# Tuning a β-sheet minibinder against a winged helix-turn-helix regulator

The target was a winged helix-turn-helix transcriptional regulator from Actinomycetes: MTSVDAASVGGGTVAAADGPGVDPVSDQLAQARARALSSPLRLRILRFCLHEGRTNREIAAEFALNPGTSLHHVRTLLDTGFLIAGEGRRGRRGAREIPYRATGRSWDTPVPDVGPILLRAFVDEVEGVPPADLAIARLGLKLNPASEQELHRRLDALLTEFKDRGPDADGRPVGVMVAIHPERRRPTQS

The starting binder had 66 residues: EEIEIMIFDDEDGNSTIVIIITDDNGDEQIVIFIFLKNEDDSQTIYIYTYDEDGDLLSSETYYIEN

Backbone model:
């Protein structure tokens, strides 16, 4: 285990970087993963392998690729962990074939839970906006399930009304985000 | 407009979310979120956007403290 020298505690203590607290190894891992997924063909291969193991021959046939080309894509996805090799099996003419299966899952509902992603995007959009230009309200409410459902319905109706009006000819861009969440208890001050 | 999502989680608490957005003209855009959990339980989030030709349109990195 590398002993981390306690940074000098003097007034020059080195803090984590102001921006992302990122090291070069994490950047390389993220870039490799992004590059593996940046190909529509590789994403279709992943879908083809989501629910059933597929051999390189099956992948090549499905996407009209020569076997060398398909194997290159399979290796890229294996190296990044988006595919995993299964146990070998006999294929046509007795050749051994390795089935590959995607390690992920498909989210095929039209309303996936991307709330944390949307919240992060909102924080980034308002970073640097002067506080005077932000209309932010925070409420602590106590609602039973029926009242909570009513709140959701009425907020949706209100937002839909403005969306349906269309843009004003003299308007400016305005962003609106609404978040409703269970409230965490605050620490007791006394 | 049509959205497809694939989610990959690992045992270390890292996540990768791929969002494929197809507009009404059939043009595709790929948005990739990579959540890497750091040793102190903070997270680093990488967001990459690619067009349908695989060209990178944007790259963003964010850090969320524990």
């Amino acid at each position: 285990m590398t002993s981390v020298d306690a940074a000098s505690v003097g007034g020059g203590t080195v803090a984590a970087a102001d921006g992302p607290g990122v090291d070069p190894v994490s950047d390389q891992l993220a870039q490799a993963r992004a590059r593996a997924l940046s190909s529509p063909l590789r994403l279709r291969i992943l879908r083809f392998c989501l629910h059933e193991g597929r051999t390189n021959r099956e992948i090549a046939a499905e996407f009209a690729l020569n076997p060398g080309t398909s194997l290159h894509h399979v290796r890229t996805l294996l190296d990044t962990g988006f595919l995993i090799a299964g146990e070998g099996r006999r294929g046509r003419r007795g050749a051994r074939e390795i089935p590959y299966r995607a390690t992920g899952r498909s989210w095929d509902t039209p309303v996936p839970d991307v709330g944390p992603i949307l919240l992060r995007a909102f924080v980034d959009e308002v970073e640097g906006v002067p506080p005077a230009d932000l209309a932010i309200a925070r409420l602590g409410l106590k609602l039973n399930p029926a009242s909570e459902q009513e709140l959701h319905r009425r907020l949706d109706a209100l937002l839909t009304e403005f969306k349906d009006r269309g843009p004003d000819a003299d308007g400016r861009p305005v962003g609106v985000m609404v978040a409703i969440h269970p409230e965490r208890r605050r620490p007791t001050q006394s | 407009e049509e959205i497809e999502i694939m989610i990959f989680d690992d045992e270390d608490g890292n996540s990768t979310i791929v969002i494929i957005i197809t507009d009404d003209n059939g043009d595709e855009q790929i948005v990739i979120f990579i959540f890497l959990k750091n040793e102190d339980d903070s997270q680093t989030i990488y967001i990459y956007t690619y067009d349908e030709d695989g060209d990178l349109l944007s790259s963003e990195t964010y850090y969320i403290e524990n």

The binder's sheet lay across a largely helical surface, which included the target's small A30 and A34 and its hydrophobic L37, L43, L46 and F82. Binder strand 1 paired with the backbone of target R105 and W107, while strand 4 reached target S26 and D27. All structures and binding outcomes here were predicted from modeled complexes, not measured.

## 1. T44N/Y50F

Predicted binding improved, and this became the best design so far. On strand 4, T44 had made no consistent contact, whereas N44 hydrogen-bonded to target S26, as binder Y46 now did too. F50 kept the tyrosine's packing against target A34 and S38 without the hydroxyl. Either mutation could have supplied the gain.

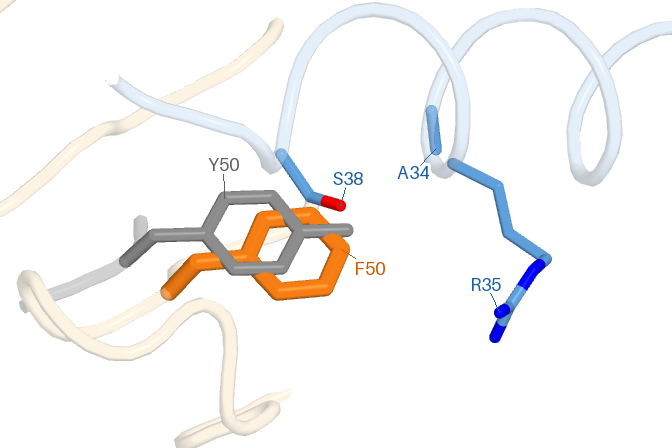
Y50F beside target A34, R35 and S38, with the old side chain gray, the new one orange and target residues blue. These views use one predicted model apiece and draw its polar contacts as dashes; a bond that most other predictions lack is treated as absent in the text.

## 2. F50G

This mutation was predicted to weaken binding greatly. Glycine gave up the ring's packing on target A34 and S38, and the binder shifted, losing its hydrogen bonds to target S26. New contacts from binder G54 and L56 did not compensate. Glycine may also have loosened the strand.

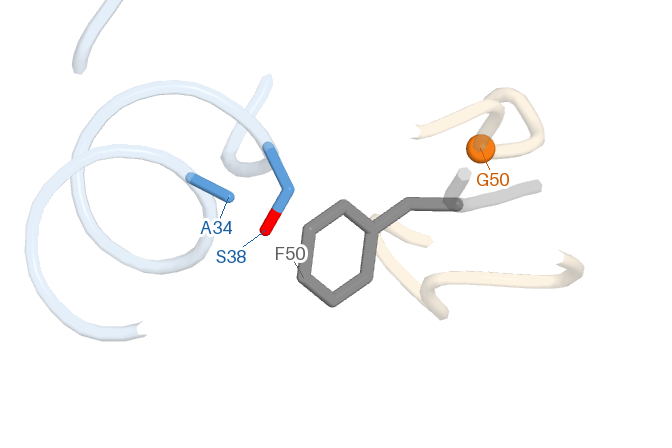
F50G with target A34 and S38.

## 3. Y48F

Predicted binding was essentially unchanged, so Y48 stayed. Either ring on strand 4 covered target A30 and A34, suggesting that the hydroxyl added little. The binder also shifted and lost its hydrogen bonds to target S26, at no evident cost.

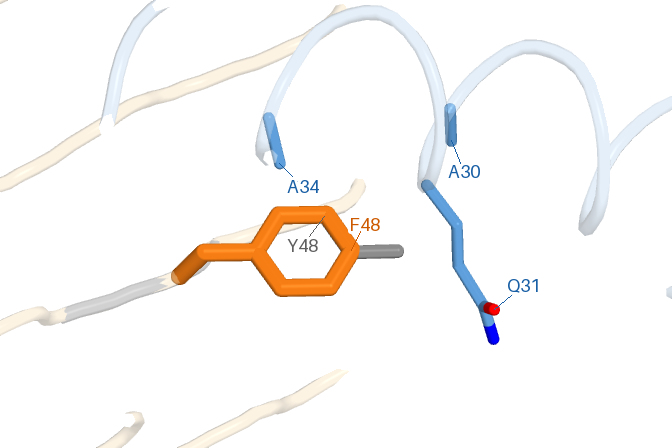
Y48F near target A30, Q31 and A34, with the old binder laid onto the new pose.

## 4. N44L/F50H

By the score, this design was inferior to the best design so far. L44 traded the hydrogen bond to target S26 for packing on target V22, while H50 kept target S38 but lost A34. A more polar ring may suit that alanine poorly, though the mutations were not tested separately.

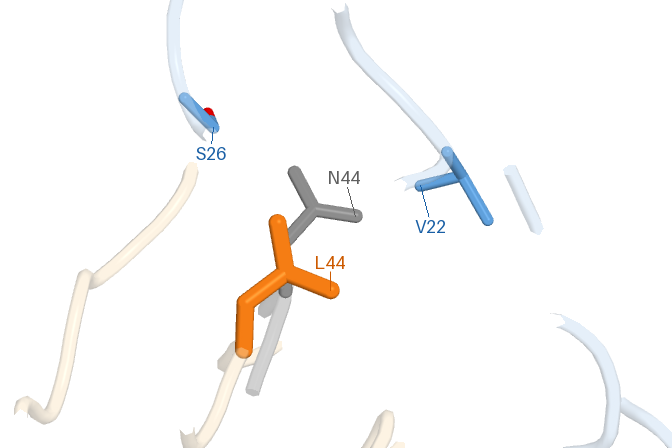
N44L with target V22 and S26.

## 5. E28Q

Predicted binding stayed about the same, and the mutation was not kept. On strand 3, E28 had only grazed target P40 and R44, and Q28 grazed P40 alone. The charge seemed to matter little at this edge of the interface.

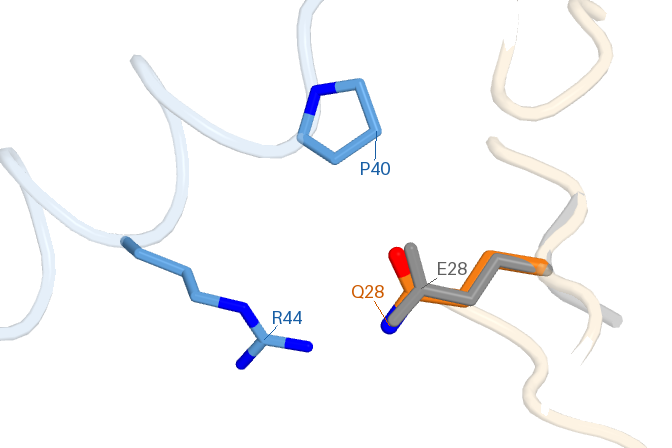
E28Q near target P40 and R44, with the old binder superposed on the new pose.

## 6. V18R

Predicted binding was sharply reduced. V18, on strand 2, had nestled against target L37 and L43, but the arginine variant could not be placed reliably on the target. A long, charged side chain probably could not be accommodated against those leucines.

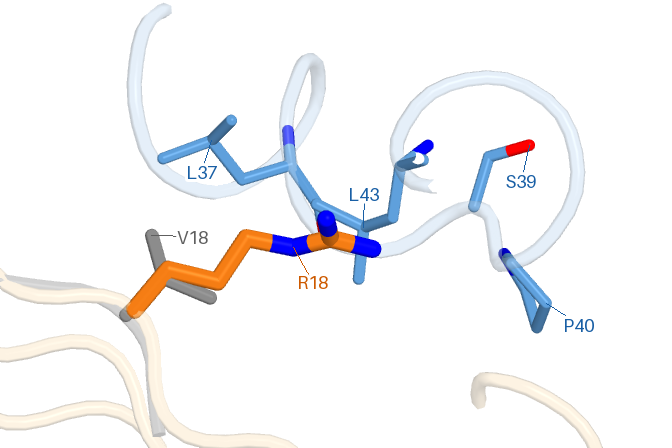
V18R laid onto the earlier design's pose, near target L37, S39, P40 and L43.

## 7. M6L/F50L

This pair was far inferior by the score. On strand 1, M6 had touched target L43 and L50, whereas leucine met target S106 instead. The binder's new L50 reached target S38 but not A34, and binder I20 lost target L43. Hydrophobic packing thus thinned in separate places, and either mutation could have been responsible.

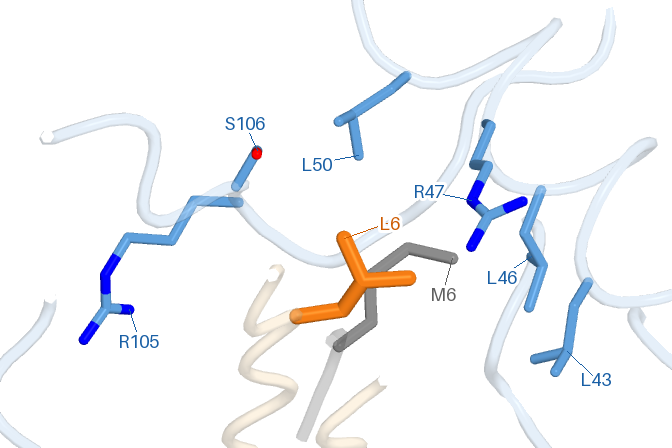
M6L among target L43, L46, R47, L50, R105 and S106.

## 8. I20L

This mutation was predicted to strengthen binding, and it joined T44N/Y50F in the best design so far. Leucine on strand 2 rested against target L43, as isoleucine had, but the binder settled differently: its M6 gained target L46, its E28 target P40, and its I30 target S39. Moving the side-chain branch away from the backbone may have let the surrounding sheet fit more closely.

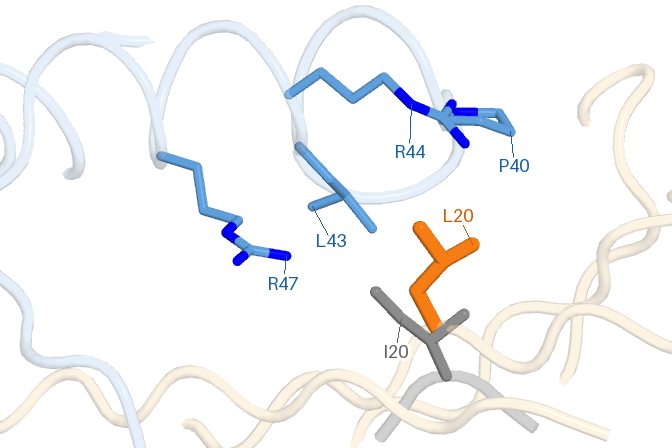
I20L with target P40, L43, R44 and R47.

## 9. F35Q

Predicted binding was about level with the new best design so far, so F35 remained. Neither side chain at this strand 3 position engaged the target consistently, probably because it pointed away from the binding face. Binder F50 lost its contact with target R35 without apparent penalty.

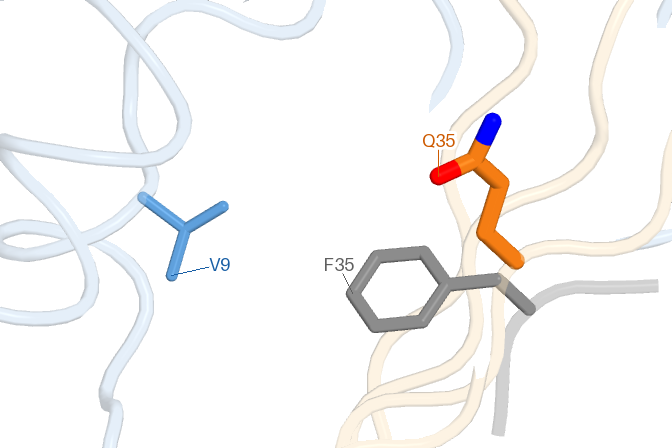
F35Q with target V9.

## 10. N44A/Y46A

The alanines reduced predicted binding. Y46 had lain against target S26, D27 and A30 and hydrogen-bonded to the backbone and side chain of D27, and A46 kept none of this. A44 lost the bond to target S26 and merely brushed V22. The tyrosine looked like the greater loss, although it was not removed alone.

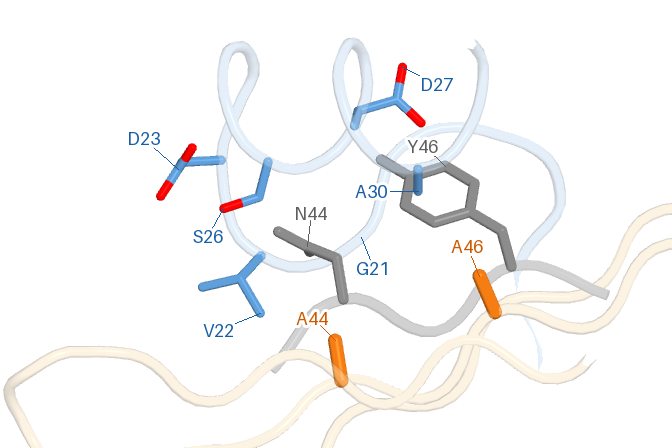
N44A/Y46A near target V22, S26, D27 and A30.

## 11. D10P/N44D

This design was predicted to bind more weakly. P10 removed the salt bridge from strand 1 to target R33, and D44 made only glancing contact with target S26 where asparagine had hydrogen-bonded. Binder Y46 also lost its bond to the target D27 side chain. Proline in a strand and an added acid near D27 were both plausible causes.

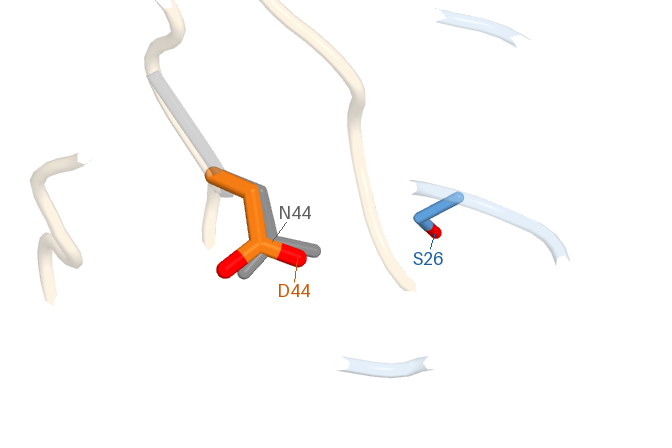
N44D beside target S26, with the old binder laid onto the new pose.

## 12. I7T

Predicted binding hardly changed, and I7 was retained. Threonine preserved the backbone pairing with target R105 but lost isoleucine's packing on R105 and W107, and binder I5 lost its backbone bond to target W107. The contacts did not explain why these losses were tolerated.

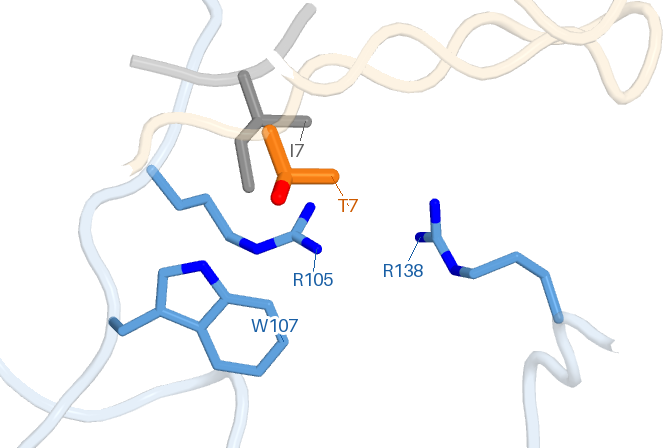
I7T with target R105, W107 and R138.

## 13. L20F/E65D

These mutations were predicted to weaken binding severely. The binder took a different pose, with F20 against target R47 as well as L43. In a binder loop, D65 lost the backbone bond and packing that E65 had made with target T13. The ring may have been too bulky where leucine fitted, but its effect was not isolated.

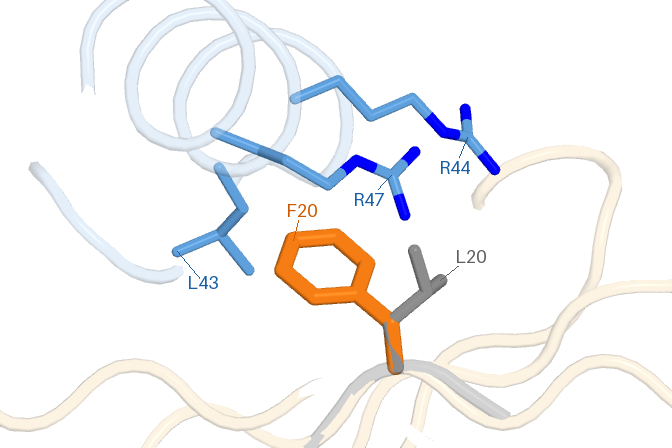
L20F near target L43, R44 and R47, with the old binder superposed on the new pose.

## 14. D10R/L36M

The design was inferior by the score. R10 touched target R33 and hydrogen-bonded to the backbone of target T80, but it replaced a salt bridge with neighboring positive charges. On strand 3, M36 extended leucine's contact with target S26 to L29 and A30. Charge repulsion seemed the likelier cause, though methionine could have contributed.

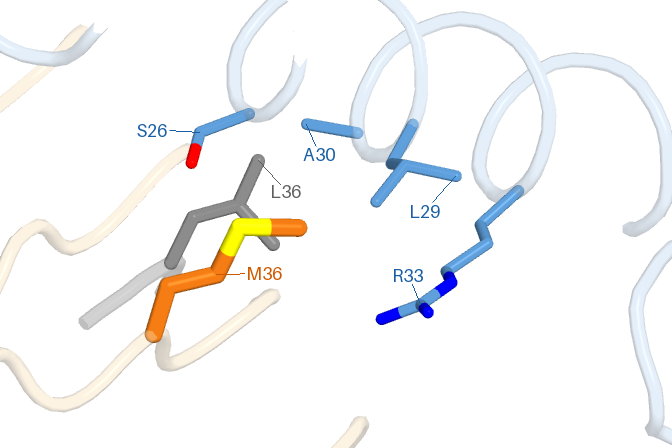
L36M with target S26, L29, A30 and R33.

## 15. L36F

Predicted binding was effectively unchanged, and L36 stayed. Phenylalanine spread across target S26, L29, A30 and R33, where leucine had met only S26. Covering more of this helix brought no advantage, for reasons the contacts did not reveal.

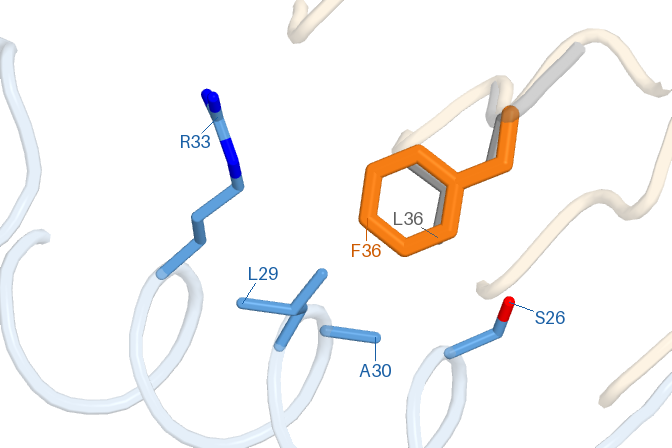
L36F near target S26, L29, A30 and R33, with the old binder laid onto the new pose.

## 16. F50Y/G54T

Predicted binding was reduced. Y50 held on to target S38 but lost phenylalanine's packing on A34 and R35, while T54 lost the loop glycine's backbone hydrogen bond to target R35. The hydroxyl may have displaced the ring, or threonine may have restricted the loop.

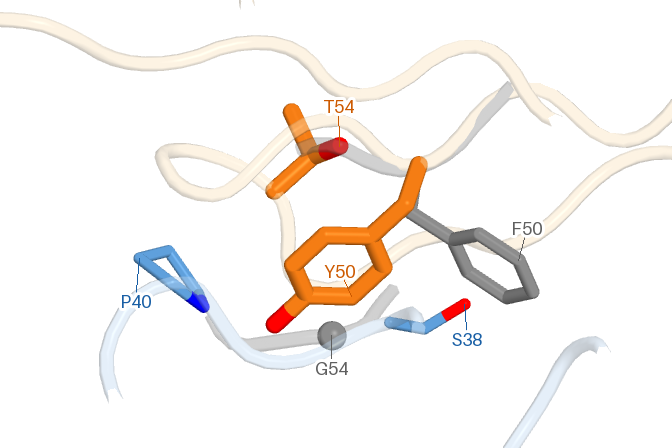
F50Y/G54T near target S38 and P40, with the old binder superposed on the new pose.

## 17. I3V/E65P

The pair left predicted binding about the same and was not kept. On strand 1, I3 had skimmed target V111, and valine skimmed V111 and P112. P65 lost the backbone bond and packing with target T13. That contact therefore looked dispensable, which pointed toward L20F as the main liability in design 13.

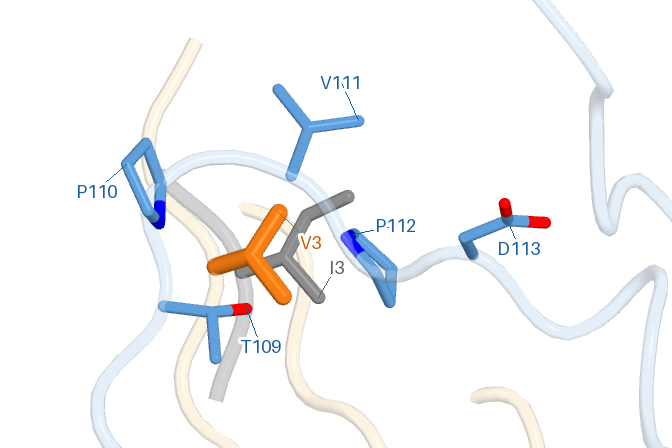
I3V beside target T109, P110, V111, P112 and D113.

## What the predictions favored

The best design overall was design 8, carrying I20L/T44N/Y50F: EEIEIMIFDDEDGNSTIVILITDDNGDEQIVIFIFLKNEDDSQNIYIYTFDEDGDLLSSETYYIEN

It was far superior to the start by the score, and its interface was modeled with confidence.

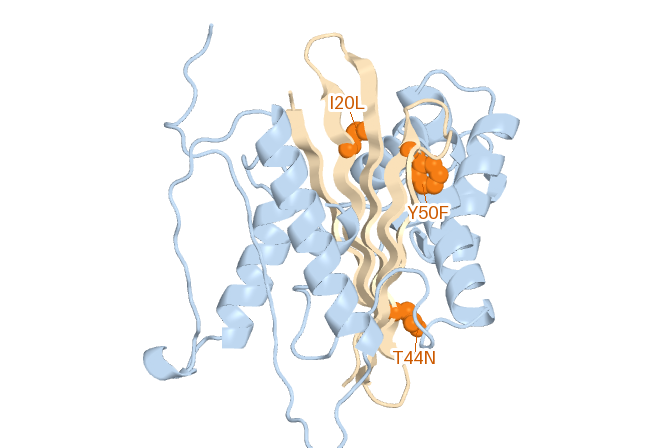
The final complex, with the target pale blue, the binder pale orange and the I20L/T44N/Y50F side chains as orange spheres.

The predictions favored a hydrophobic sheet face with closely fitted side chains at its center. Over target L37, L43 and L46, that meant binder V18, L20 and M6, with leucine preferred to isoleucine at position 20. Binder F8, I30, I32 and I34 extended this face but were never varied.

Along the target helix from S26 to S38, the favored design placed aromatic rings: a hydrogen-bonding tyrosine at binder position 46, tyrosine or phenylalanine at 48, and phenylalanine at 50. Around the rim, binder strand 1 paired with the target backbone, binder N44 met target S26, and binder E4, D9, D10 and E28 faced target R47, R105, R33 and R44, respectively. The individual worth of these polar contacts remained uncertain.

The clearest things to avoid in the binder were arginine at 18 and glycine at 50. Paired mutations also cautioned against a bulky ring at 20, removing the tyrosine at 46, and replacing the acid at 10. Positions 3, 7, 35, 36 and 65 tolerated at least one substitution without gain, so the predictions favored a snug hydrophobic center and well-seated rings over simply adding contacts.